# Antibody variants against an ArsR family transcriptional regulator

A phenylalanine on a loop of the target, an ArsR family transcriptional regulator, reaches between the two chains of the starting antibody Fv and touches both. The rest of the site offers strand surface, a tryptophan and several charged side chains.

Target: MFFVSEISLAIRKTIFEKFNNADERFTNDEVFAELQKSGKIDSALTIDDMEQHFTELCDAGVMRNIAQNFTTQWFKLFDPLEQIKCNSCHAEIPINKSEEKNCPISSCNASI

Starting Fv: VH: QITLKESGPTLVKPTQTLTLTCTFSGFSLSDEGGVDSWIRQPPGKALEWLASIAVLDEKFYNPSLKSRLTVTKDTSKNQVVLTMTNMDPVDTATYYCARRDDSDKIYWGQGTLVTVSS VL: DIQMTQSPSSLSTSVGDRVTITCRASQDIRKHVAWYQQKPGKAPKLLIYDARKLASGVASRFSGSGSGTDFTFTISSLQPEDVATYFCQQDLNPPWTFGQGTKLEIK

This is the structural model for those sequences.
Amino acid sequence: MFFVSEISLAIRKTIFEKFNNADERFTNDEVFAELQKSGKIDSALTIDDMEQHFTELCDAGVMRNIAQNFTTQWFKLFDPLEQIKCNSCHAEIPINKSEEKNCPISSCNASI
Amino acid sequence: QITLKESGPTLVKPTQTLTLTCTFSGFSLSDEGGVDSWIRQPPGKALEWLASIAVLDEKFYNPSLKSRLTVTKDTSKNQVVLTMTNMDPVDTATYYCARRDDSDKIYWGQGTLVTVSS
Amino acid sequence: DIQMTQSPSSLSTSVGDRVTITCRASQDIRKHVAWYQQKPGKAPKLLIYDARKLASGVASRFSGSGSGTDFTFTISSLQPEDVATYFCQQDLNPPWTFGQGTKLEIK
Repeated sequence: MFFVSEISLAIRKTIFEKFNNADERFTNDEVFAELQKSGKIDSALTIDDMEQHFTELCDAGVMRNIAQNFTTQWFKLFDPLEQIKCNSCHAEIPINKSEEKNCPISSCNASI
Repeated sequence: QITLKESGPTLVKPTQTLTLTCTFSGFSLSDEGGVDSWIRQPPGKALEWLASIAVLDEKFYNPSLKSRLTVTKDTSKNQVVLTMTNMDPVDTATYYCARRDDSDKIYWGQGTLVTVSS
Repeated sequence: DIQMTQSPSSLSTSVGDRVTITCRASQDIRKHVAWYQQKPGKAPKLLIYDARKLASGVASRFSGSGSGTDFTFTISSLQPEDVATYFCQQDLNPPWTFGQGTKLEIK
């Protein structure tokens, strides 16, 4: 899917910019609203389309799902995200230190 | 086979502190995640959410009552406990505990009526 | 806080009739509405979540619709066992708030 890794990167950047406090919780809904406002995602995408991307970020170690009220997911970061520049693809990527040491860009996956 | 049961006093005097206990049967709180909540209903009135406790001891409180509420989880006793300070006659209600599990199933206790009266 | 204003407050109709209950949120909650049935002396029972989705084990005569601020709950053909009070609830943001309820009776 052309936008899958780009959507996850857009979510990471939005979290880094607006929700980067490990002591505070935030929701998929709040992140989605910021994504729409900033134009980082296709305007045709719905919050339901985003669910797999939030799940993937939890699985990667970016954040943990601490509660769910039907489709509203509540998250908390393990640690504040740090901006890392990948030497291979040159992307600046917000990374949680709990994650694997690989570039999360799906076309890259270089050690970082 | 999962059940929830509220226990605690049924009559409380104004200004006293109410402590209610929700005891879970049919599973262990130490083994399963989920969201456990306290909700009350004054006679003939709408339900009012009070507090919730989720994984990693994350707590949510109704902002209008936050200064009076404490929710805790005791996994060794398989219990969730609500404490509400400075009780007033307007707090007379049926108090429910409820659980939403990771499969979005909702379990309710039978409820316990708490009357606040002199 | 997000307020949920429900109408009507009571409704009396006949077995087999279509029943419609509405709920308005004080701000945009998209689809984050649940509908509950409560019989006297009992805990509430979830019927509909996410505005339109039927909870497990709930009869297909119950349905929901709406998005944004205006929501509708429908019973397509009223049955005698449907006599109860019905509540909407927003489940977007705490405090998770409920409508005041609609008492449904049979003529």

Every structure and every effect on binding described here is predicted by computation, not measured. Antibody residues are marked VH or VL and numbered sequentially along each chain; unmarked residues belong to the target. Each step is compared with the parent sequence, the best design up to that point.

## Step 1: Asparagine in place of VH Asp104, leucine in place of VL Asp50

VH Asp104 rests against that loop phenylalanine, Phe70, while VL Asp50 hydrogen-bonds to Thr71. The pair of mutations is predicted to be deleterious. No reliable pose emerges; leucine's inability to form the Thr71 bond may contribute.

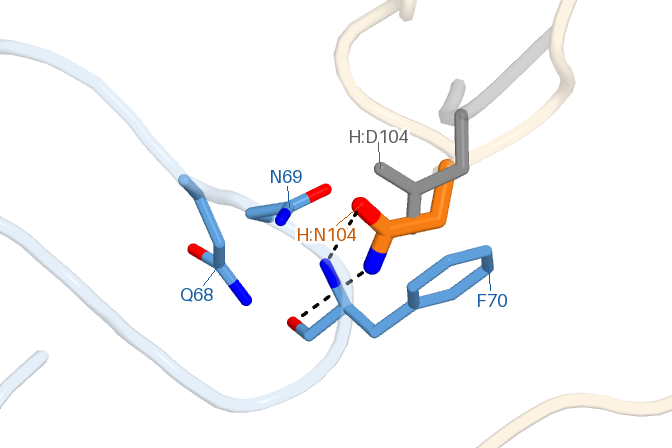
Asparagine (orange) in place of VH Asp104 (gray), with target Gln68, Asn69 and Phe70 (blue). Throughout, dashed lines are the polar contacts of just the one model drawn; some don't hold up in repeat predictions, and the text doesn't count them.

## Step 2: Isoleucine in place of VH Phe60

VH Phe60, in CDR-H2, lies against Arg25 and Trp74. Isoleucine scores below the parent sequence. Its placement is uncertain, but a branched side chain probably matches those flat groups less well than a ring.

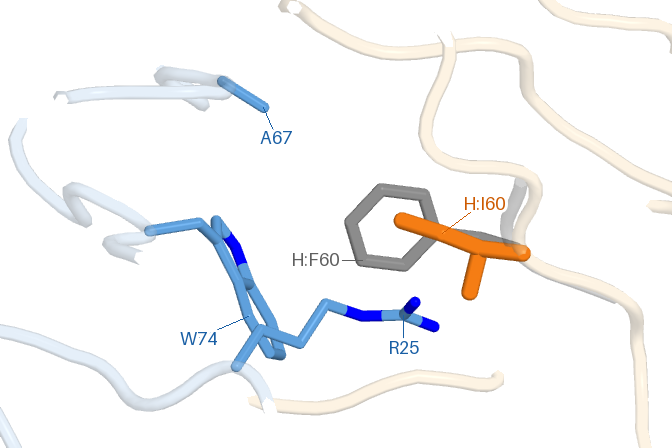
Isoleucine in place of VH Phe60, overlaid on the parent pose with Arg25, Ala67 and Trp74.

## Step 3: Glutamine in place of VH Gly34

VH Gly34, in CDR-H1, makes no consistent target contact. Glutamine is expected to enhance affinity greatly and is carried forward. It only grazes Ile66, while VL His32 gains packing against Thr72, and VH Asp104 and VH Ile106 lose theirs against Phe70. These contacts hardly explain the gain; perhaps replacing a flexible glycine steadies the loop.

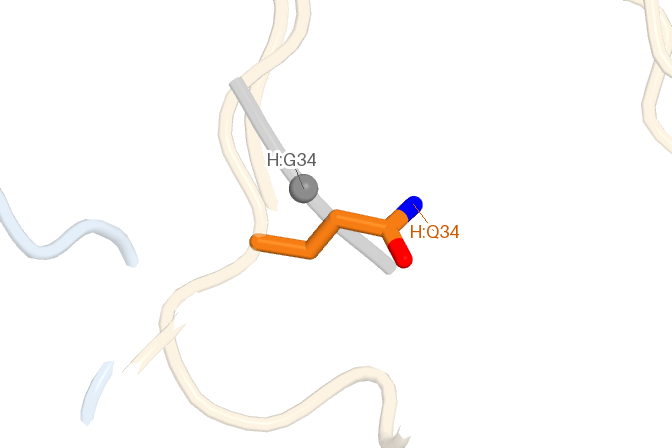
Glutamine in place of VH Gly34, with no target residue near enough to draw.

## Step 4: Isoleucine in place of VH Val55, leucine in place of VH Phe60

VH Val55 touches Arg64 and Ile66 and shares a backbone hydrogen bond with the latter. VH Phe60 now contacts Arg25, Ala67 and Trp74. The variant comes out far behind in the prediction, with no dependable pose. Losing the ring or crowding the paired backbones could be responsible.

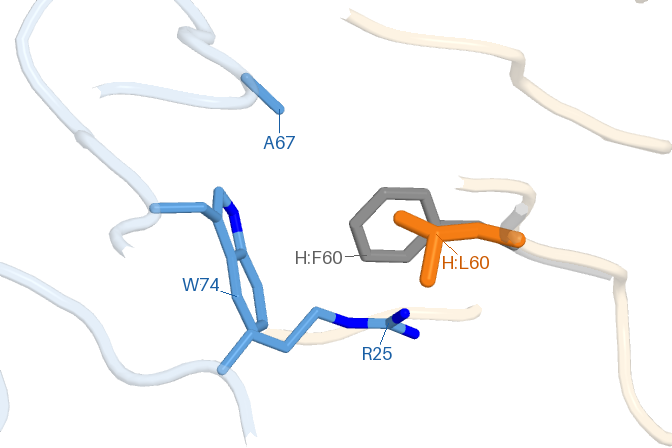
Leucine in place of VH Phe60, overlaid on the parent pose with Arg25, Ala67 and Trp74.

## Step 5: Glycine in place of VH Ser103, phenylalanine in place of VL Tyr49

VH Ser103 brushes Phe70, and the framework residue VL Tyr49 packs against it. The change is computed to be unfavorable. Both contacts survive and VL Asp91 joins in around Phe70, but VL His32 loses its Thr72 packing. A looser CDR-H3 or the missing tyrosine hydroxyl might account for the cost.

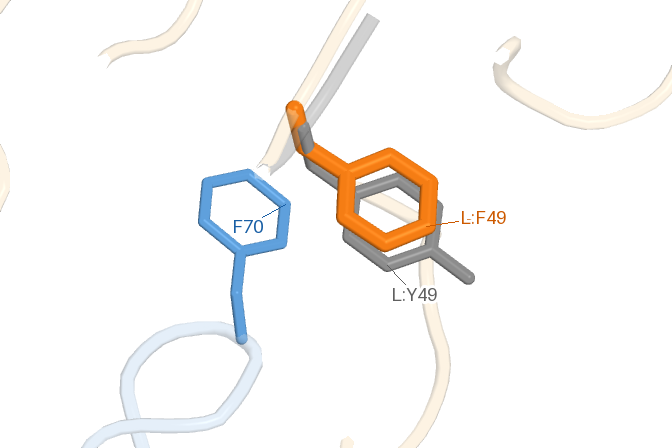
Phenylalanine in place of VL Tyr49, beside Phe70.

## Step 6: Arginine in place of VH Lys59, leucine in place of VL Tyr49

VH Lys59 hydrogen-bonds to Arg25 through its backbone, and VL Tyr49 flanks Phe70. These mutations are expected to reduce affinity. Both interactions persist and only the packing of VL His32 against Thr72 disappears, so the contacts leave the cause unclear.

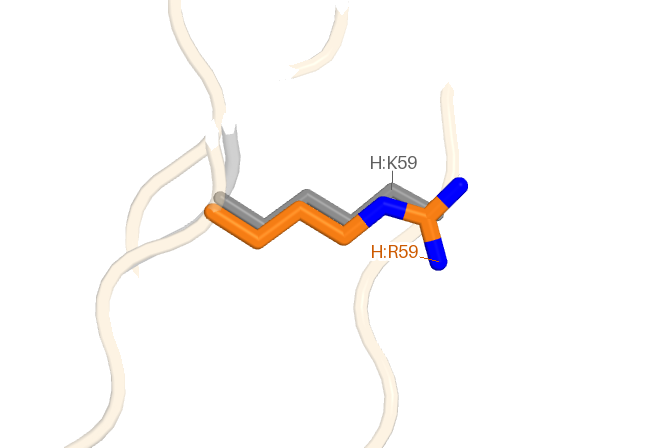
Arginine in place of VH Lys59, with no target residue near enough to draw.

## Step 7: Threonine in place of VL Trp96

VL Trp96, in CDR-L3, makes only glancing contact with Asn69 and Trp74. Threonine is predicted to be strongly deleterious, and the complex cannot be modelled with confidence. This position typically sits where VH meets VL, so the large indole may support the shape of the binding surface.

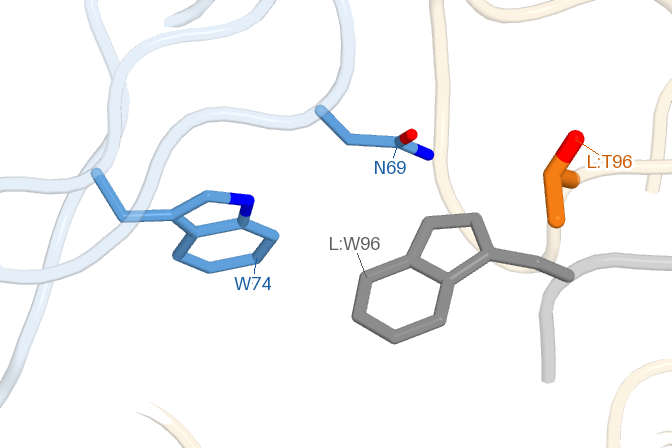
Threonine in place of VL Trp96, with Asn69 and Trp74.

## Step 8: Leucine in place of VH Arg100

VH Arg100, in CDR-H3, hydrogen-bonds to Asn69 and lies along Asn69 and Phe70. Leucine is predicted to be neutral and is not retained. It keeps the packing, while VL Ala34 and VL Asp91 close on Phe70 and the VL Asp91 backbone bonds to Asn69. These additions plausibly offset arginine's lost hydrogen bond.

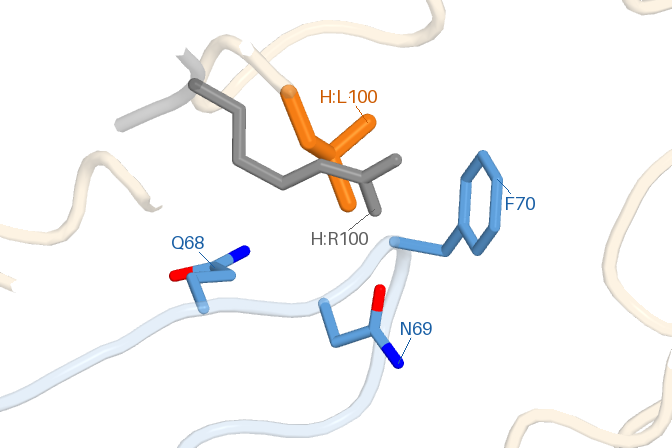
Leucine in place of VH Arg100, with Gln68, Asn69 and Phe70.

## Step 9: Tryptophan in place of VH Phe60, phenylalanine in place of VL His32

VH Phe60 sits among Arg25, Ala67 and Trp74, while VL His32 hydrogen-bonds to Asp29 and Thr72. The variant scores far below the parent sequence and has no trustworthy pose. Tryptophan may be too bulky, and phenylalanine cannot make histidine's hydrogen bonds; either could matter.

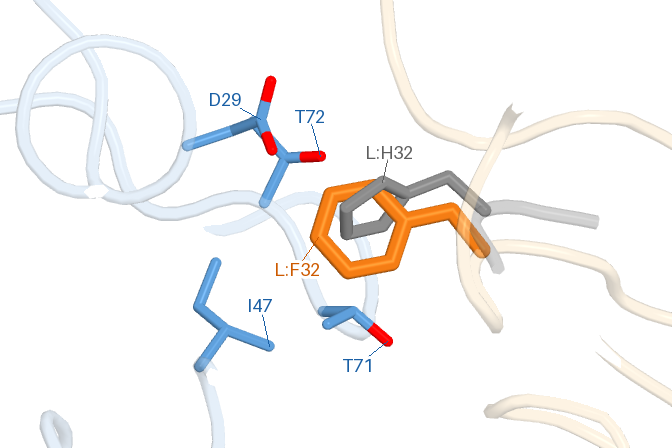
Phenylalanine in place of VL His32, with Asp29, Ile47, Thr71 and Thr72.

## Step 10: Threonine in place of VH Ala54, valine in place of VL Leu92

VH Ala54 meets Ala67, and VL Leu92 leans on Asp29. The combination is computed to be highly unfavorable, with the binding geometry unresolved. Threonine might crowd the close approach of two alanines, or valine might fall short of Asp29.

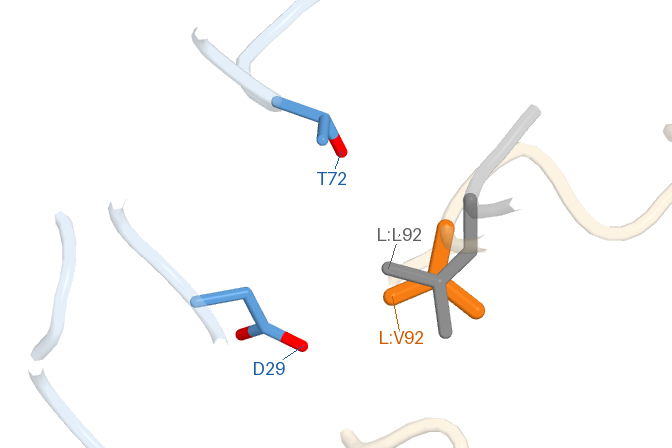
Valine in place of VL Leu92, with Asp29 and Thr72.

## Step 11: Glutamate in place of VH Phe60

The VH Phe60 ring touches the positively charged Arg25 as well as Ala67 and Trp74. Glutamate is expected to reduce affinity sharply, and no convincing pose results. Any attraction to Arg25 seems unable to repay lost ring packing and a charge beside nonpolar surface.

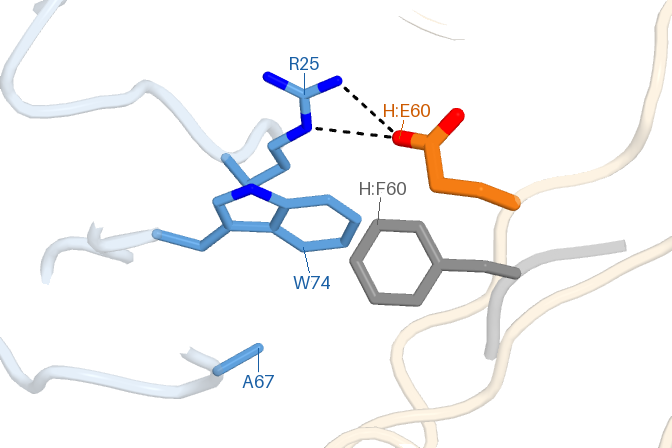
Glutamate in place of VH Phe60, with Arg25, Ala67 and Trp74.

## Step 12: Threonine in place of VH Asp101, histidine in place of VL Leu92

VH Asp101 skims Gln68, and VL Leu92 contacts Asp29. This pair falls far behind in the prediction. Threonine makes no stable contact, and histidine leaves Asp29 to graze Thr72, against which VL His32 no longer packs. New contacts elsewhere with Asn65 and Phe70 apparently do not compensate.

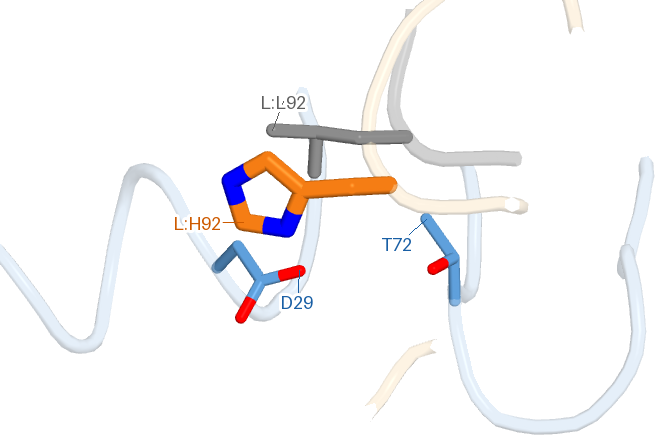
Histidine in place of VL Leu92, with Asp29 and Thr72.

## Step 13: Tyrosine in place of VH Asp31, phenylalanine in place of VH Gly33

VH Asp31 just reaches Arg64, while VH Gly33 hydrogen-bonds backbone to backbone with Asn65 and Gln68. The mutations are predicted to be deleterious. Tyrosine finds no lasting partner, and phenylalanine trades those bonds for packing against the same residues. Glycine probably lets the backbones approach closely.

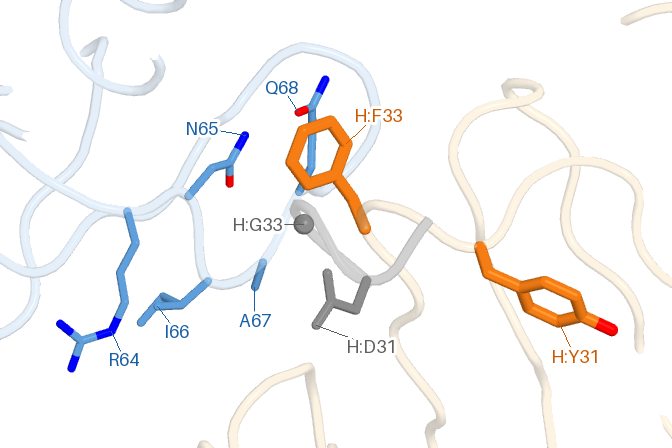
Phenylalanine in place of VH Gly33 and tyrosine in place of VH Asp31, beside Arg64 through Gln68.

## Step 14: Isoleucine in place of VL Asp50, threonine in place of VL Leu92

VL Asp50 hydrogen-bonds to Thr71, and VL Leu92 rests on Asp29. The variant scores far below the parent sequence. Isoleucine touches Thr71 without the bond, and threonine merely brushes Asp29, Thr72 and Trp74. VL Lys31 also loses its salt bridge to Asp48, and VL His32 its Asp29 packing, suggesting a broad loosening of VL.

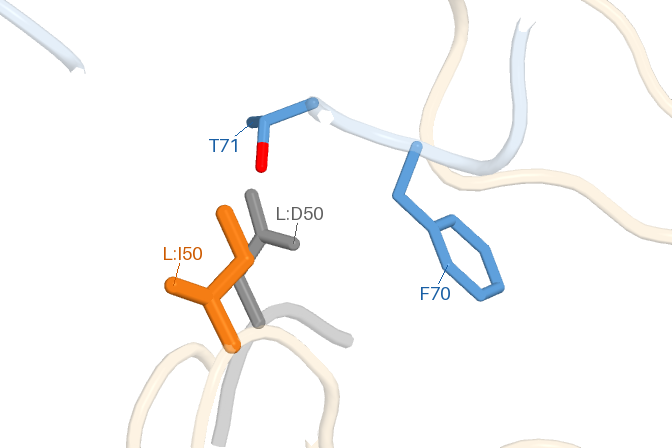
Isoleucine in place of VL Asp50, with Phe70 and Thr71.

## Step 15: Leucine in place of VH Arg100, isoleucine in place of VL Asp91

VH Arg100 engages Asn69 and Phe70, while VL Asp91 lightly touches both, along with Thr72. The pair comes out ahead in the prediction and enters the parent sequence. Both new side chains pack against Phe70, as does VH Asp104, and the VL Ile91 backbone bonds to Asn69. VH Val55 loses its Ile66 bond, and VL His32 its Thr72 packing. Since leucine alone scores as neutral, isoleucine likely makes the difference, perhaps by joining it in a more hydrophobic pocket.

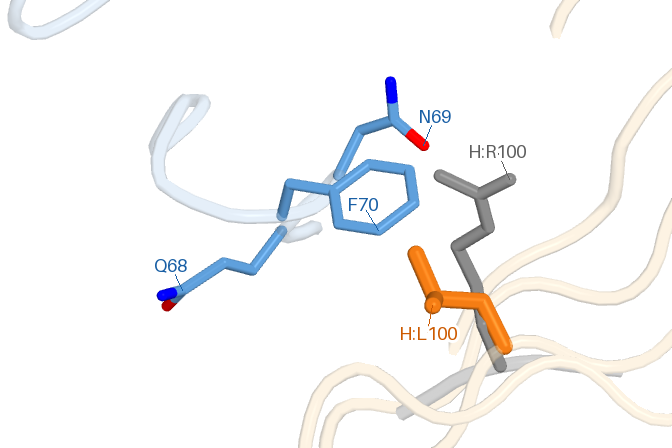
Leucine in place of VH Arg100, with the previous binder overlaid on the new pose beside Gln68, Asn69 and Phe70.

## Step 16: Serine in place of VH Leu56, tyrosine in place of VL His32

VH Leu56 now has no consistent contact, while VL His32 packs against Asp29 and hydrogen-bonds to it. The change is computed to be favorable, and both mutations are kept. Serine touches Ile66 and bonds to its backbone, tyrosine preserves both Asp29 interactions, and VH Asp104 leaves Phe70. The added hydrogen bond is a plausible cause, though the two contributions cannot be separated.

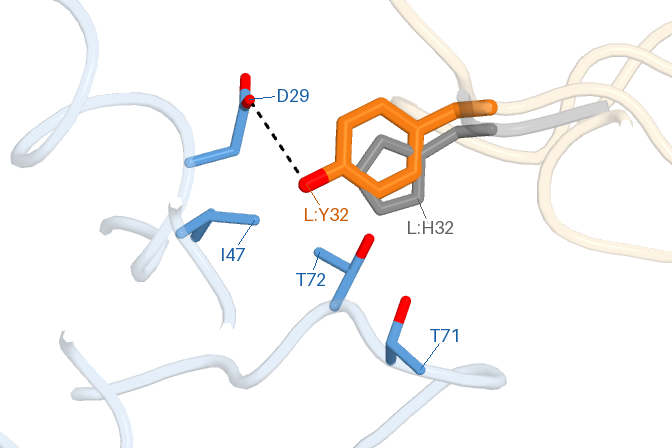
Tyrosine in place of VL His32, with Asp29, Ile47, Thr71 and Thr72.

## Step 17: Lysine in place of VH Glu58, histidine in place of VL Tyr32

VH Glu58 forms salt bridges with Arg25 and Lys76 and touches Ile66; VL Tyr32 bonds to Asp29. The variant is predicted to be strongly deleterious and lacks a reliable pose. Earlier parent sequences accommodate the histidine, so repulsion between lysine and the two basic target residues is the likelier cause.

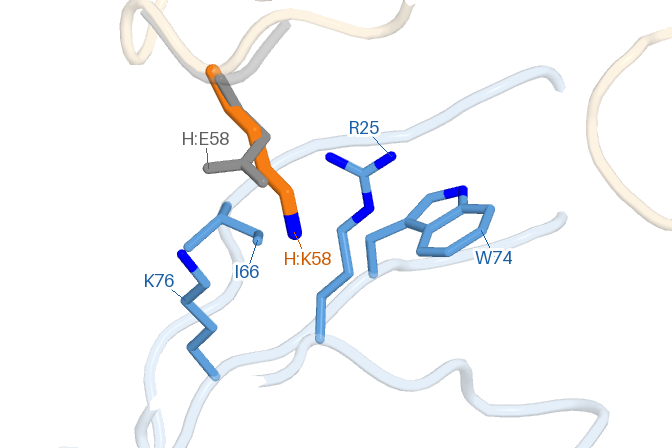
Lysine in place of VH Glu58, overlaid on the parent pose with Arg25, Ile66, Trp74 and Lys76.

## Step 18: Threonine in place of VH Ser56

VH Ser56 contacts Ile66 and hydrogen-bonds to its backbone. Threonine is predicted to be neutral, so serine stays. Both interactions remain, although VH Ile106 slips off Phe70. Either small hydroxyl side chain appears to serve.

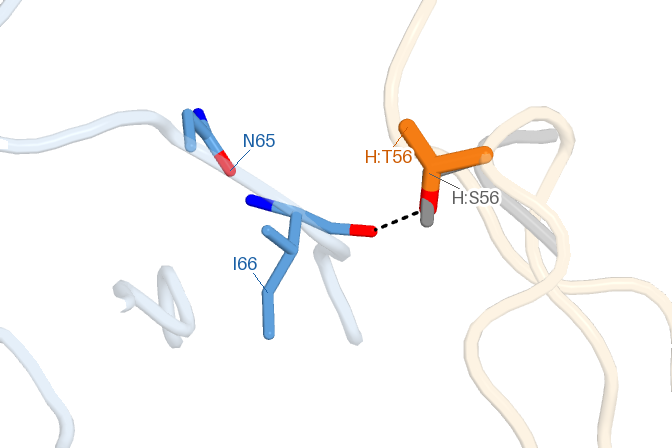
Threonine in place of VH Ser56, with Asn65 and Ile66.

## The resulting design and what the predictions favor

The best design is that of step 16, which scores far above the start and has a confidently modelled interface. It carries VH Gln34, VH Ser56, VH Leu100, VL Tyr32 and VL Ile91.

Final Fv: VH: QITLKESGPTLVKPTQTLTLTCTFSGFSLSDEGQVDSWIRQPPGKALEWLASIAVSDEKFYNPSLKSRLTVTKDTSKNQVVLTMTNMDPVDTATYYCARLDDSDKIYWGQGTLVTVSS VL: DIQMTQSPSSLSTSVGDRVTITCRASQDIRKYVAWYQQKPGKAPKLLIYDARKLASGVASRFSGSGSGTDFTFTISSLQPEDVATYFCQQILNPPWTFGQGTKLEIK

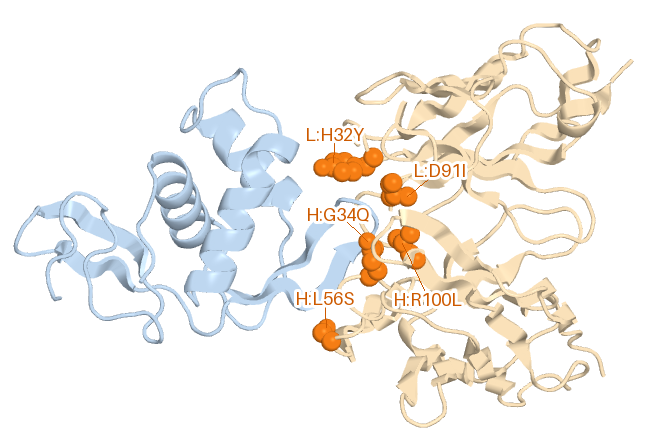
The final complex, with the target pale blue, the binder pale orange and side chains that differ from the start as orange spheres.

The predictions favor a hydrophobic pocket for Phe70, lined by VH Leu100, VH Ile106, VL Leu46, VL Tyr49 and VL Ile91, with VL Trp96 against neighboring Asn69. Along the strand from Ile66 to Gln68, they favor small residues: VH Gly33, VH Ala54 and a hydroxyl at VH position 56. Glutamine is strongly preferred to glycine at VH position 34, despite little direct contact.

Around Arg25, they favor the ring of VH Phe60 and the negative charge of VH Glu58. Asp29 and Asp48 pair with the basic VL Arg30 and VL Lys31, while Asp29 also takes a hydrogen-bonding ring at VL position 32 and packing from VL Leu92. Thr71 takes its hydrogen bond from VL Asp50.

Single mutations argue most directly against replacing VH Phe60 or shrinking VL Trp96. With less certainty, paired mutations warn against reversing the charge of VH Glu58, adding bulk at VH Gly33 or VH Ala54, making VL Asp50 hydrophobic, or replacing VL Tyr49 or VL Leu92.